Side-chain swaps in a minibinder for a response regulator receiver protein

The site on this Pseudomonadota response regulator receiver protein poses a problem of mixed chemistry. Its helices and loops set nonpolar side chains among serines and charged residues, so a binder has to cover a greasy surface while accommodating polar groups that would otherwise face water. Every structure and outcome here is computed from a model of the interface, and none is measured.

Target sequence: MSQNPLISIIDDDEAVRVATESLVRSLGFGATTFASAEEFLNSARLQEISCVITDVNMPGMTGVELQSYLQAQGHNVPMIFITAFPEERTRQRVNAAGAIGFLSKPFDGGAMIQCIDKALGRDCEPTRH

Starting binder, 64 residues: SPLSPEVLERIFEYALKFMDGVVDYLKERLGMTEEEAEEYFREVYQEEDGFFERLMERFRRRKQ

In silico complex, binder last:
């Protein structure tokens, strides 16, 4: 009966944080927001998070650096990347590291919803144990 | 402290891009009627004074 996956949203842009939080909550999920990767790392309970939506380009630690850091620490939380400046090299890098999605800002709601469903395992069959 | 008008307009633009997807999700995955889905979406934005009404005005114009 756990009905509320918790999704973390990381972006230094207040409009993006507010809008994305509202989208996530409108789907019936829990949401928390962070203005930086550092704030996320200092505050988040990684075991309780079902998915991370992160900006690629942020002051300090970038979203790509956050992905690498979490994996080096043994945390494999599903990640969805958003960016105002999509670059193919970046898309290839995050996807090769297992990103769920890579979306241009301002992103389409349907595209983000599909990414969230994929991250939560709601769009297809389980692949393993 | 209220959000700046520039920030609110950007949030509004995002909300317009989300509305169809959210309404479809709520109808298809949660069994809501369209009216129930719109009311649920209104509750998400109820903290914004007048925001939902302005959002729906623009959304209906887009769909027409």
């Amino acid at each position: 009966m756990s009905q509320n996956p918790l999704i973390s949203i990381i972006d230094d842009d207040e409009a993006v944080r507010v809008a994305t939080e509202s989208l996530v909550r409108s789907l019936g999920f829990g949401a928390t927001t962070f203005a930086s990767a550092e704030e996320f790392l200092n505050s988040a309970r990684l075991q309780e998070i079902s998915c991370v939506i992160t900006d690629v380009n942020m002051p300090g630690m970038t979203g790509v650096e956050l992905q690498s850091y979490l994996q080096a620490q043994g945390h494999n939380v599903p990640m969805i990347f958003i960016t105002a400046f999509p670059e193919e090299r970046t898309r290839q890098r995050v996807n090769a590291a297992g990103a769920i999605g890579f979306l241009s800002k301002p992103f389409d709601g349907g595209a983000m919803i599909q990414c969230i469903d994929k991250a939560l395992g709601r769009d297809c069959e389980p692949t393993r144990h | 402290s209220p959000l700046s008008p520039e920030v609110l307009e950007r949030i509004f633009e995002y909300a317009l891009k989300f509305m169809d997807g959210v309404v479809d999700y709520l109808k298809e995955r949660l069994g809501m009627t369209e009216e129930e889905a719109e009311e649920y979406f209104r509750e998400v934005y109820q903290e914004e004074d007048g925001f939902f009404e302005r959002l729906m005005e623009r959304f209906r114009r887009r769909k027409q």

The binder begins with its first helix lying across the site and its second beside target Ser22, Arg25 and Ser26. All swaps are in the binder. Each candidate is made from and compared with the reference, the best design so far, and its swaps carry forward only if it becomes the new reference.

With arginine in place of Tyr40, predicted affinity is greatly improved. In the second helix, the tyrosine rests against target Ser26 and hydrogen-bonds to the backbone of target Arg25. Arginine keeps the Ser26 contact and bonds to that residue's backbone instead. Its flexible, positively charged side chain may suit an exposed carbonyl near the end of the target helix. This candidate becomes the reference.

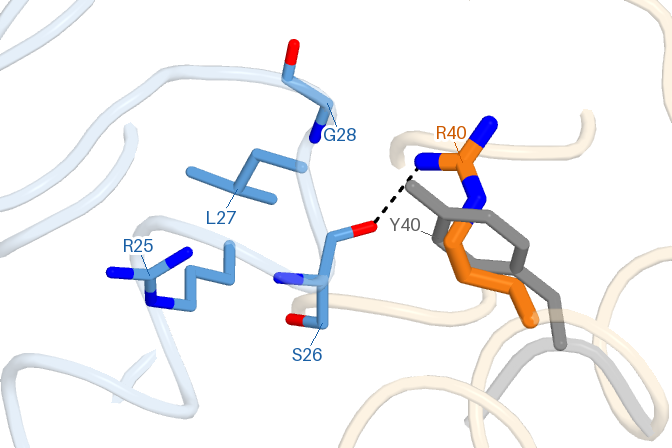
Arginine (orange) in place of Tyr40 (gray), with target Arg25, Ser26, Leu27 and Gly28 in blue. In every panel, a dashed line is a polar contact in that particular model; the discussion ignores those that don't recur across predictions.

No effect on affinity is expected from serine in place of Tyr45. The smaller side chain nearly loses contact with target Ser22, while the backbone of neighboring binder Val44 gains a hydrogen bond to it, perhaps in compensation.

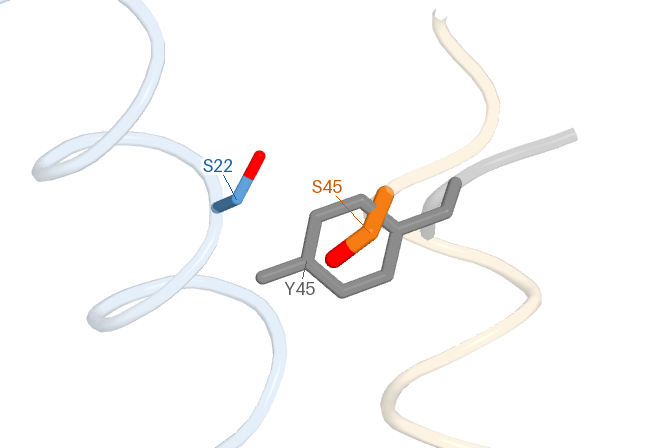
Serine in place of Tyr45, with target Ser22.

Valine in place of Tyr14, together with lysine in place of Tyr25, greatly weakens predicted binding. Both tyrosines lie in the first helix, where Tyr14 covers target Val16, Ala19, Pro106 and Phe107, and Tyr25 meets target Leu27 and Ile113. The model cannot place this candidate reliably, so its contacts are unknown. Shrinking one nonpolar contact and putting a charge in another could each be costly.

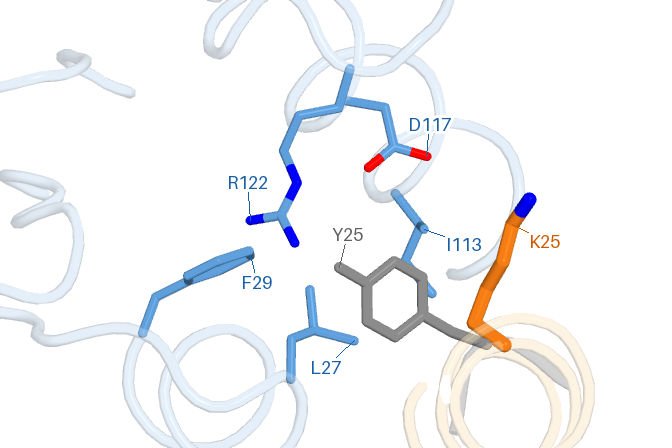
Lysine in place of Tyr25, overlaid on the reference pose, with target Leu27, Phe29, Ile113, Asp117 and Arg122.

When isoleucine is tried in place of Tyr14, modelled binding drops. Isoleucine touches target Ala15, Val16 and Ala19 but does not reach Pro106 or Phe107, and binder Phe18 loses target Gly109. The ring probably serves to span the gap between the target's helix and its loop.

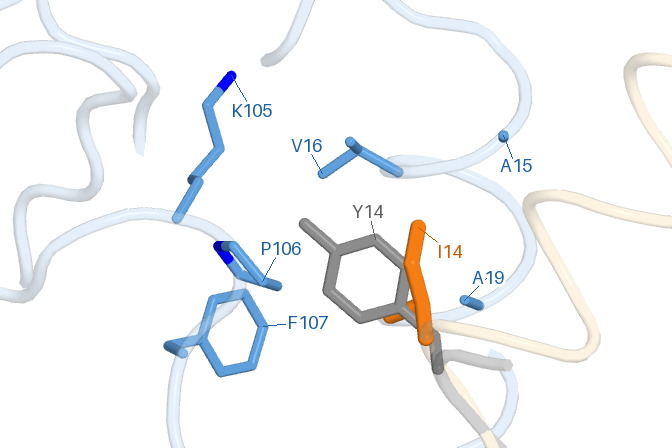
Isoleucine in place of Tyr14, with target Ala15, Val16, Ala19, Pro106 and Phe107.

What phenylalanine in place of Val23 does to predicted binding is improve it. Neither residue at this first-helix position touches the target consistently, and binder Phe41 loses its contact with target Ser26, so the contacts do not explain the gain. The candidate becomes the reference.

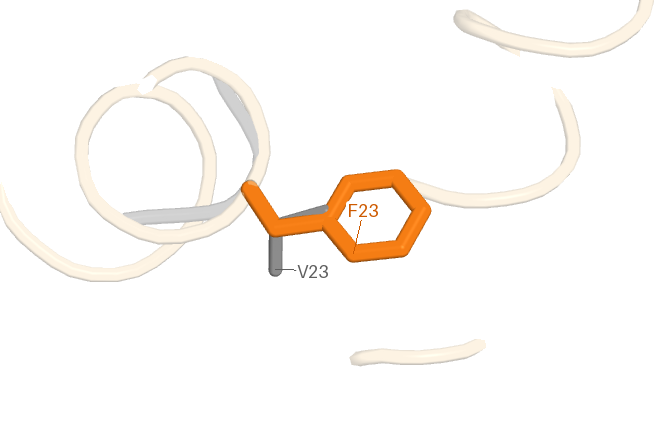
Phenylalanine in place of Val23, with no target residue near enough to draw.

With serine in place of Glu48, predicted affinity is essentially unaltered. This loop position has no lasting contact with the target in either form, which may be why its charge matters little.

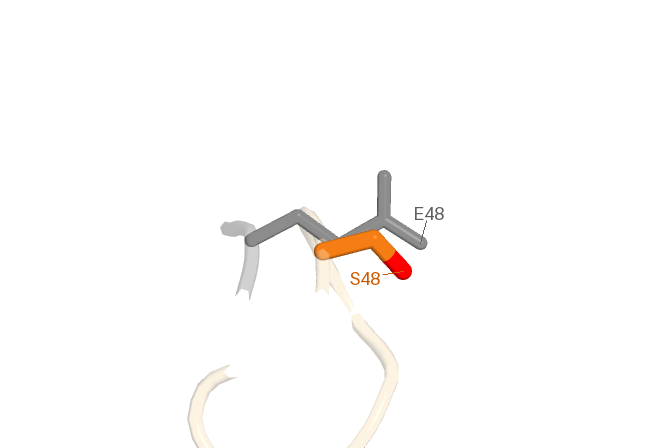
Serine in place of Glu48, with no target residue near enough to draw.

The computed effect on affinity of phenylalanine in place of Leu3, with methionine in place of Leu26, is detrimental. In the opening loop, Phe3 keeps target Glu14 and adds target Val18. In the first helix, Met26 turns a marginal contact with target Ser26 into a fuller one. These added contacts do not account for the loss, and neither swap can be singled out.

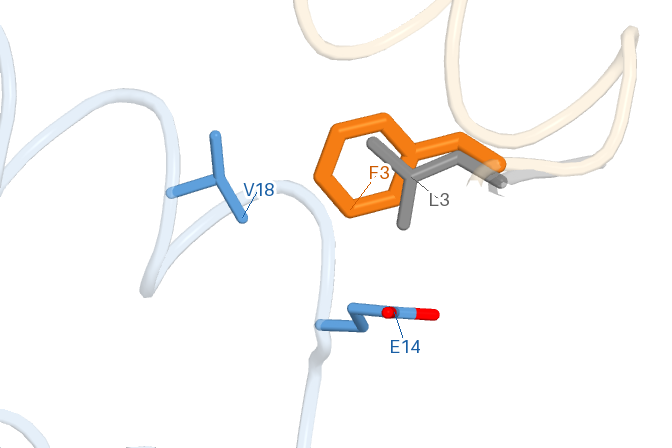
Phenylalanine in place of Leu3, with target Glu14 and Val18.

Tyrosine in place of Glu47 is predicted to strengthen binding. The loop glutamate only grazes target Val18 and Ser22, whereas tyrosine lies against the valine and hydrogen-bonds to the serine. A ring tipped with a hydroxyl seems suited to this pair. Binder Lys17 also gains contact with target Phe107, and binder Tyr45 bonds to the backbone of target Leu23. This candidate becomes the reference.

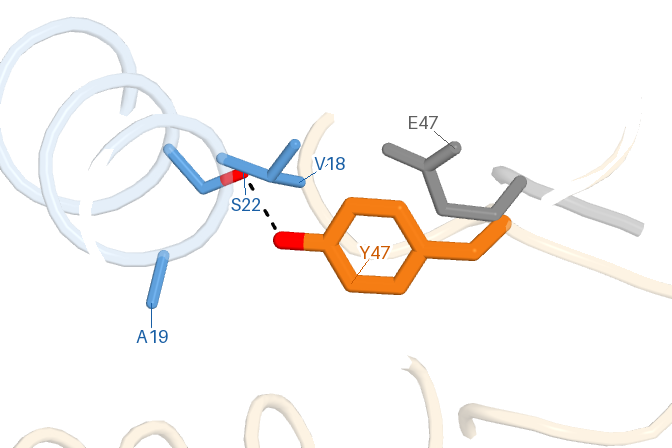
Tyrosine in place of Glu47, with target Val18, Ala19 and Ser22.

When valine is tried in place of Phe41, along with glutamate in place of Arg58, modelled binding rises. These positions, in the second and third helices respectively, have no stable target contact before or after. The gain is unexplained by contacts and cannot be assigned to either swap. Both enter the reference.

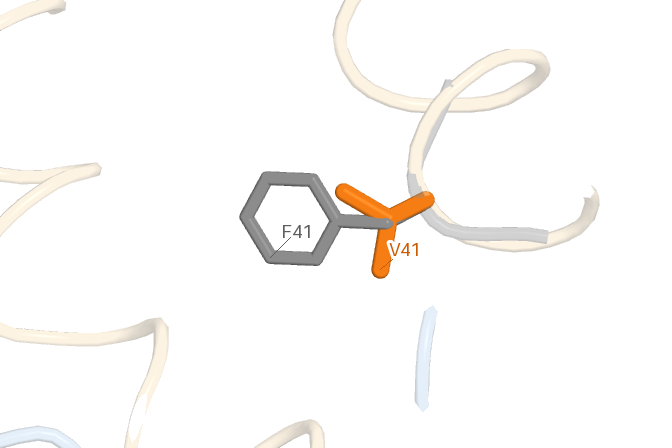
Valine in place of Phe41, with no target residue near enough to draw.

What phenylalanine in place of Arg10 does to predicted binding is reduce it. This first-helix arginine forms a salt bridge with target Asp13 and touches Ala15. The ring covers target Ala15, Val16 and Ala19 but cannot pair with the acid. Elsewhere, binder Leu3 and Val7 lose target Glu14, binder Ile11 shifts from target Ala15 to Ala19, and binder Val22 gains target Ser26 and Leu27. The new nonpolar contacts apparently do not repay the lost bridge.

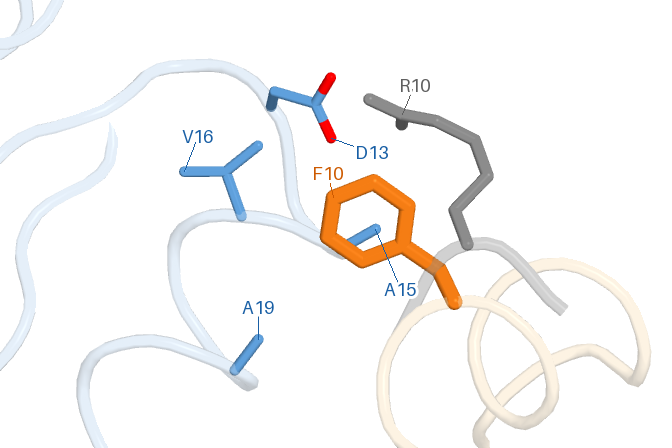
Phenylalanine in place of Arg10, with target Asp13, Ala15, Val16 and Ala19.

With valine in place of Tyr25, expected affinity is about the same. Valine still meets target Leu27 and Ile113, suggesting that a small nonpolar side chain suffices here. Binder Val22 gains target Ser26, while binder Arg29 loses a hydrogen bond to the backbone of target Arg122.

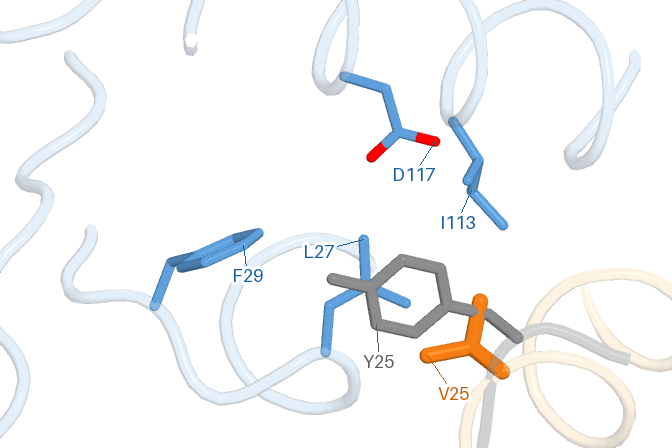
Valine in place of Tyr25, with target Leu27, Phe29, Ile113 and Asp117.

No effect on affinity is expected from glutamate in place of Val7. The first-helix valine touches target Glu14 and Ala15, whereas glutamate brings a like charge close to Glu14. Binder Arg29 also loses its bond to target Arg122. Exposure to water may soften the repulsion.

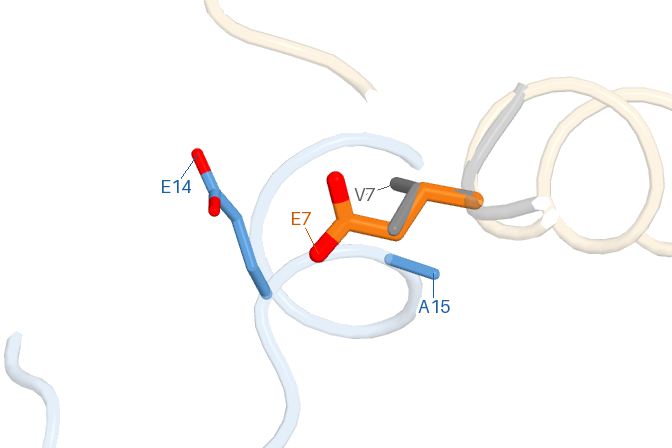
Glutamate in place of Val7, with target Glu14 and Ala15.

Leucine in place of Ile11 leaves predicted binding essentially unchanged. From the first helix, it keeps target Ala15 and Val18 and adds Ala19, while binder Tyr47 settles against target Ser22. Binder Leu3 loses target Glu14 and Val18, and binder Val7 loses Glu14, so gains and losses may cancel.

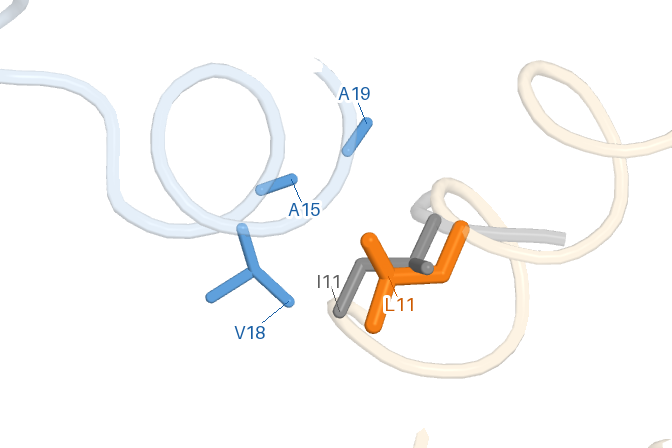
Leucine in place of Ile11, with target Ala15, Val18 and Ala19.

When leucine is tried in place of Lys17, modelled binding holds steady. This first-helix position gives up target Phe107 but keeps Pro106 and a backbone-to-backbone hydrogen bond with target Gly109. Neither retained contact needs a charge, which probably explains the tolerance.

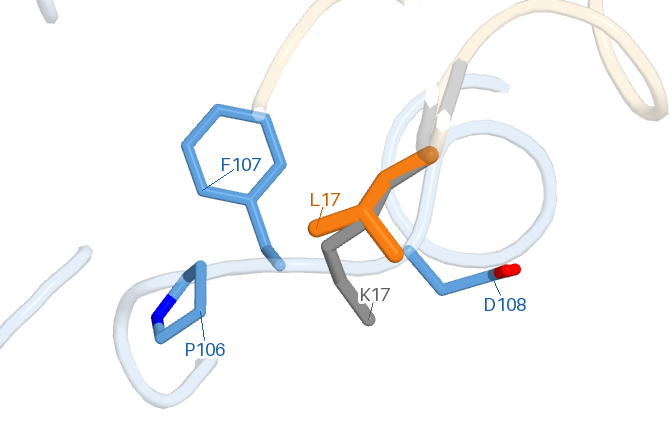
Leucine in place of Lys17, with target Pro106, Phe107 and Asp108.

What phenylalanine in place of Tyr47 does to predicted binding is essentially nothing. The ring stays against target Val18, although the hydrogen bond to target Ser22 disappears. Binder Leu3 loses target Val18, and binder Val22 gains target Ser26. The earlier benefit at position 47 therefore seems to owe more to the ring than to the hydroxyl.

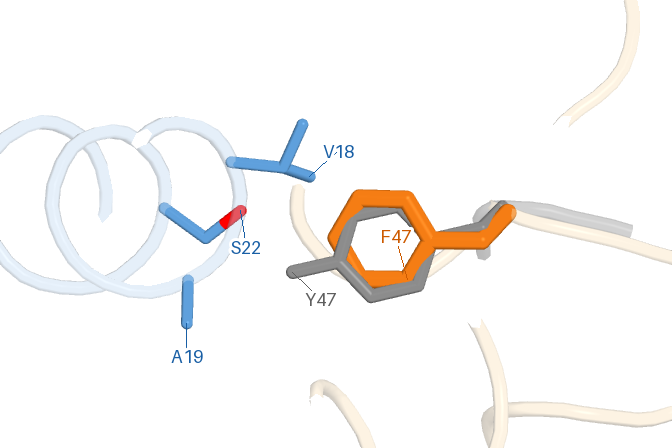
Phenylalanine in place of Tyr47, with target Val18, Ala19 and Ser22.

With tyrosine in place of Arg10 and histidine in place of Phe18, predicted affinity is compromised. Tyr10 trades the salt bridge with target Asp13 for the same contacts that phenylalanine makes there, with the same shifts elsewhere. Further along the helix, His18 keeps target Leu23, Phe107 and Gly109 but loses Ala19. The missing bridge is a plausible cause, though a polar ring in nonpolar surroundings may contribute.

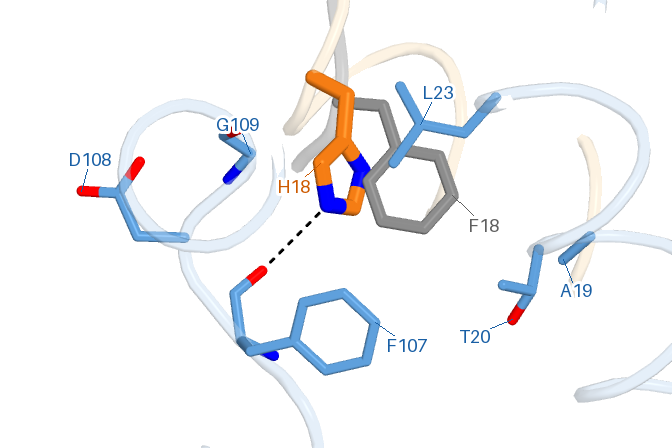
Histidine in place of Phe18, with target Ala19, Leu23, Phe107 and Gly109.

The expected effect on affinity of valine in place of Phe18 is negligible. Valine likewise keeps target Leu23, Phe107 and Gly109 without reaching Ala19, and binder Lys17 gains a hydrogen bond to the backbone of target Pro106. An aromatic ring appears dispensable here.

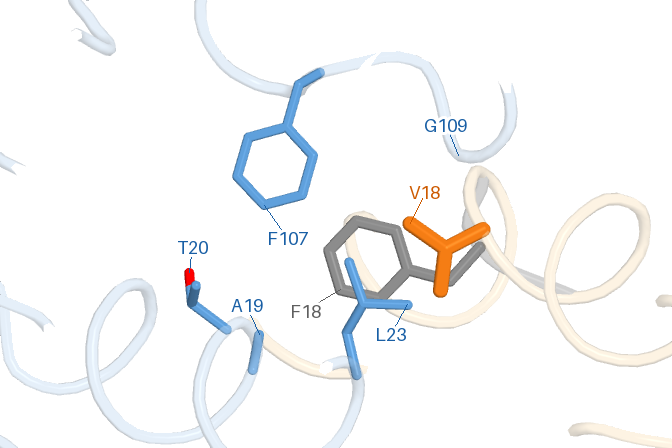
Valine in place of Phe18, with target Ala19, Leu23, Phe107 and Gly109.

Phenylalanine in place of Tyr14 leaves computed binding about the same. It preserves the contacts with target Val16, Ala19, Pro106 and Phe107, while binder Ile11 gains target Ala19 and binder Phe18 loses target Gly109. Set beside the isoleucine result, this suggests that the ring's reach matters and the hydroxyl adds little.

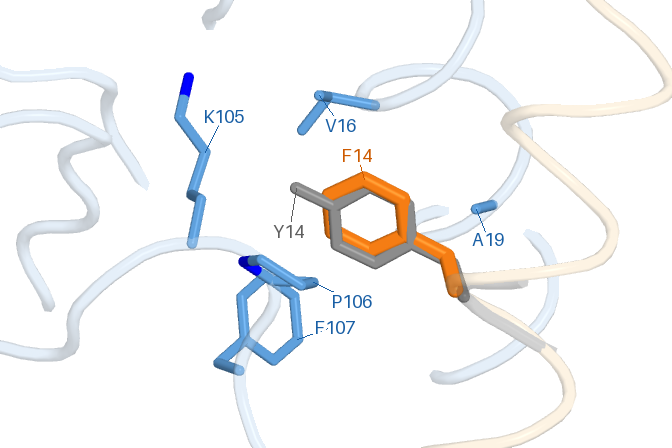
Phenylalanine in place of Tyr14, with target Val16, Ala19, Pro106 and Phe107.

When methionine is tried in place of Leu30, modelled binding holds steady. Both side chains merely brush target Leu27 from late in the first helix, consistent with a peripheral role. Binder Arg29 loses its bond to the backbone of target Arg122 at no evident cost.

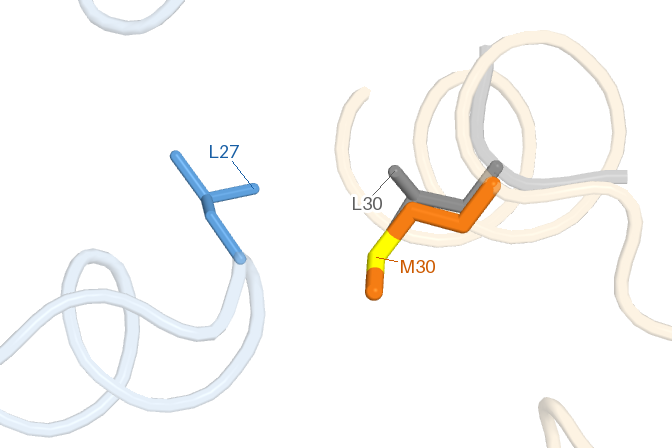
Methionine in place of Leu30, with target Leu27.

The best design overall carries arginine in place of Tyr40, phenylalanine in place of Val23, tyrosine in place of Glu47, valine in place of Phe41 and glutamate in place of Arg58. Its predicted binding is far better than that of the start, and its interface is modelled with confidence.

Final sequence: SPLSPEVLERIFEYALKFMDGVFDYLKERLGMTEEEAEERVREVYQYEDGFFERLMEEFRRRKQ

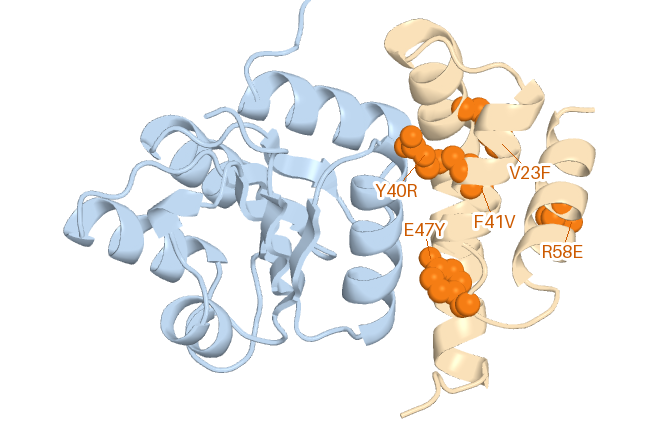
The final complex, with the target in pale blue, the binder in pale orange and the side chains that differ from the start as orange spheres.

The predictions favor a binder whose first helix presents a nonpolar face flanked by arginines. They prefer arginine at position 10, paired with target Asp13, and tyrosine or phenylalanine at 14, reaching target Pro106 and Phe107. Binder positions 11, 18 and 25 continue that face and accept the aliphatic replacements tried singly, while 17 takes lysine or leucine. Binder Arg29 pairs with target Asp117, although no swap tests it. Beyond this helix, the predictions favor arginine at 40, bonded to the backbone of target Ser26, and an aromatic ring at 47 against target Val18. Binder Phe23 and the combination of Val41 with Glu58 are also favored, for reasons the contacts do not reveal.

The changes to avoid, by these predictions, are an aromatic ring at binder position 10 and a short branched side chain at 14. Lysine at 25, histidine at 18, phenylalanine at 3 and methionine at 26 merit caution, but each appears only within an unfavorable pair of swaps, so its own effect is unknown.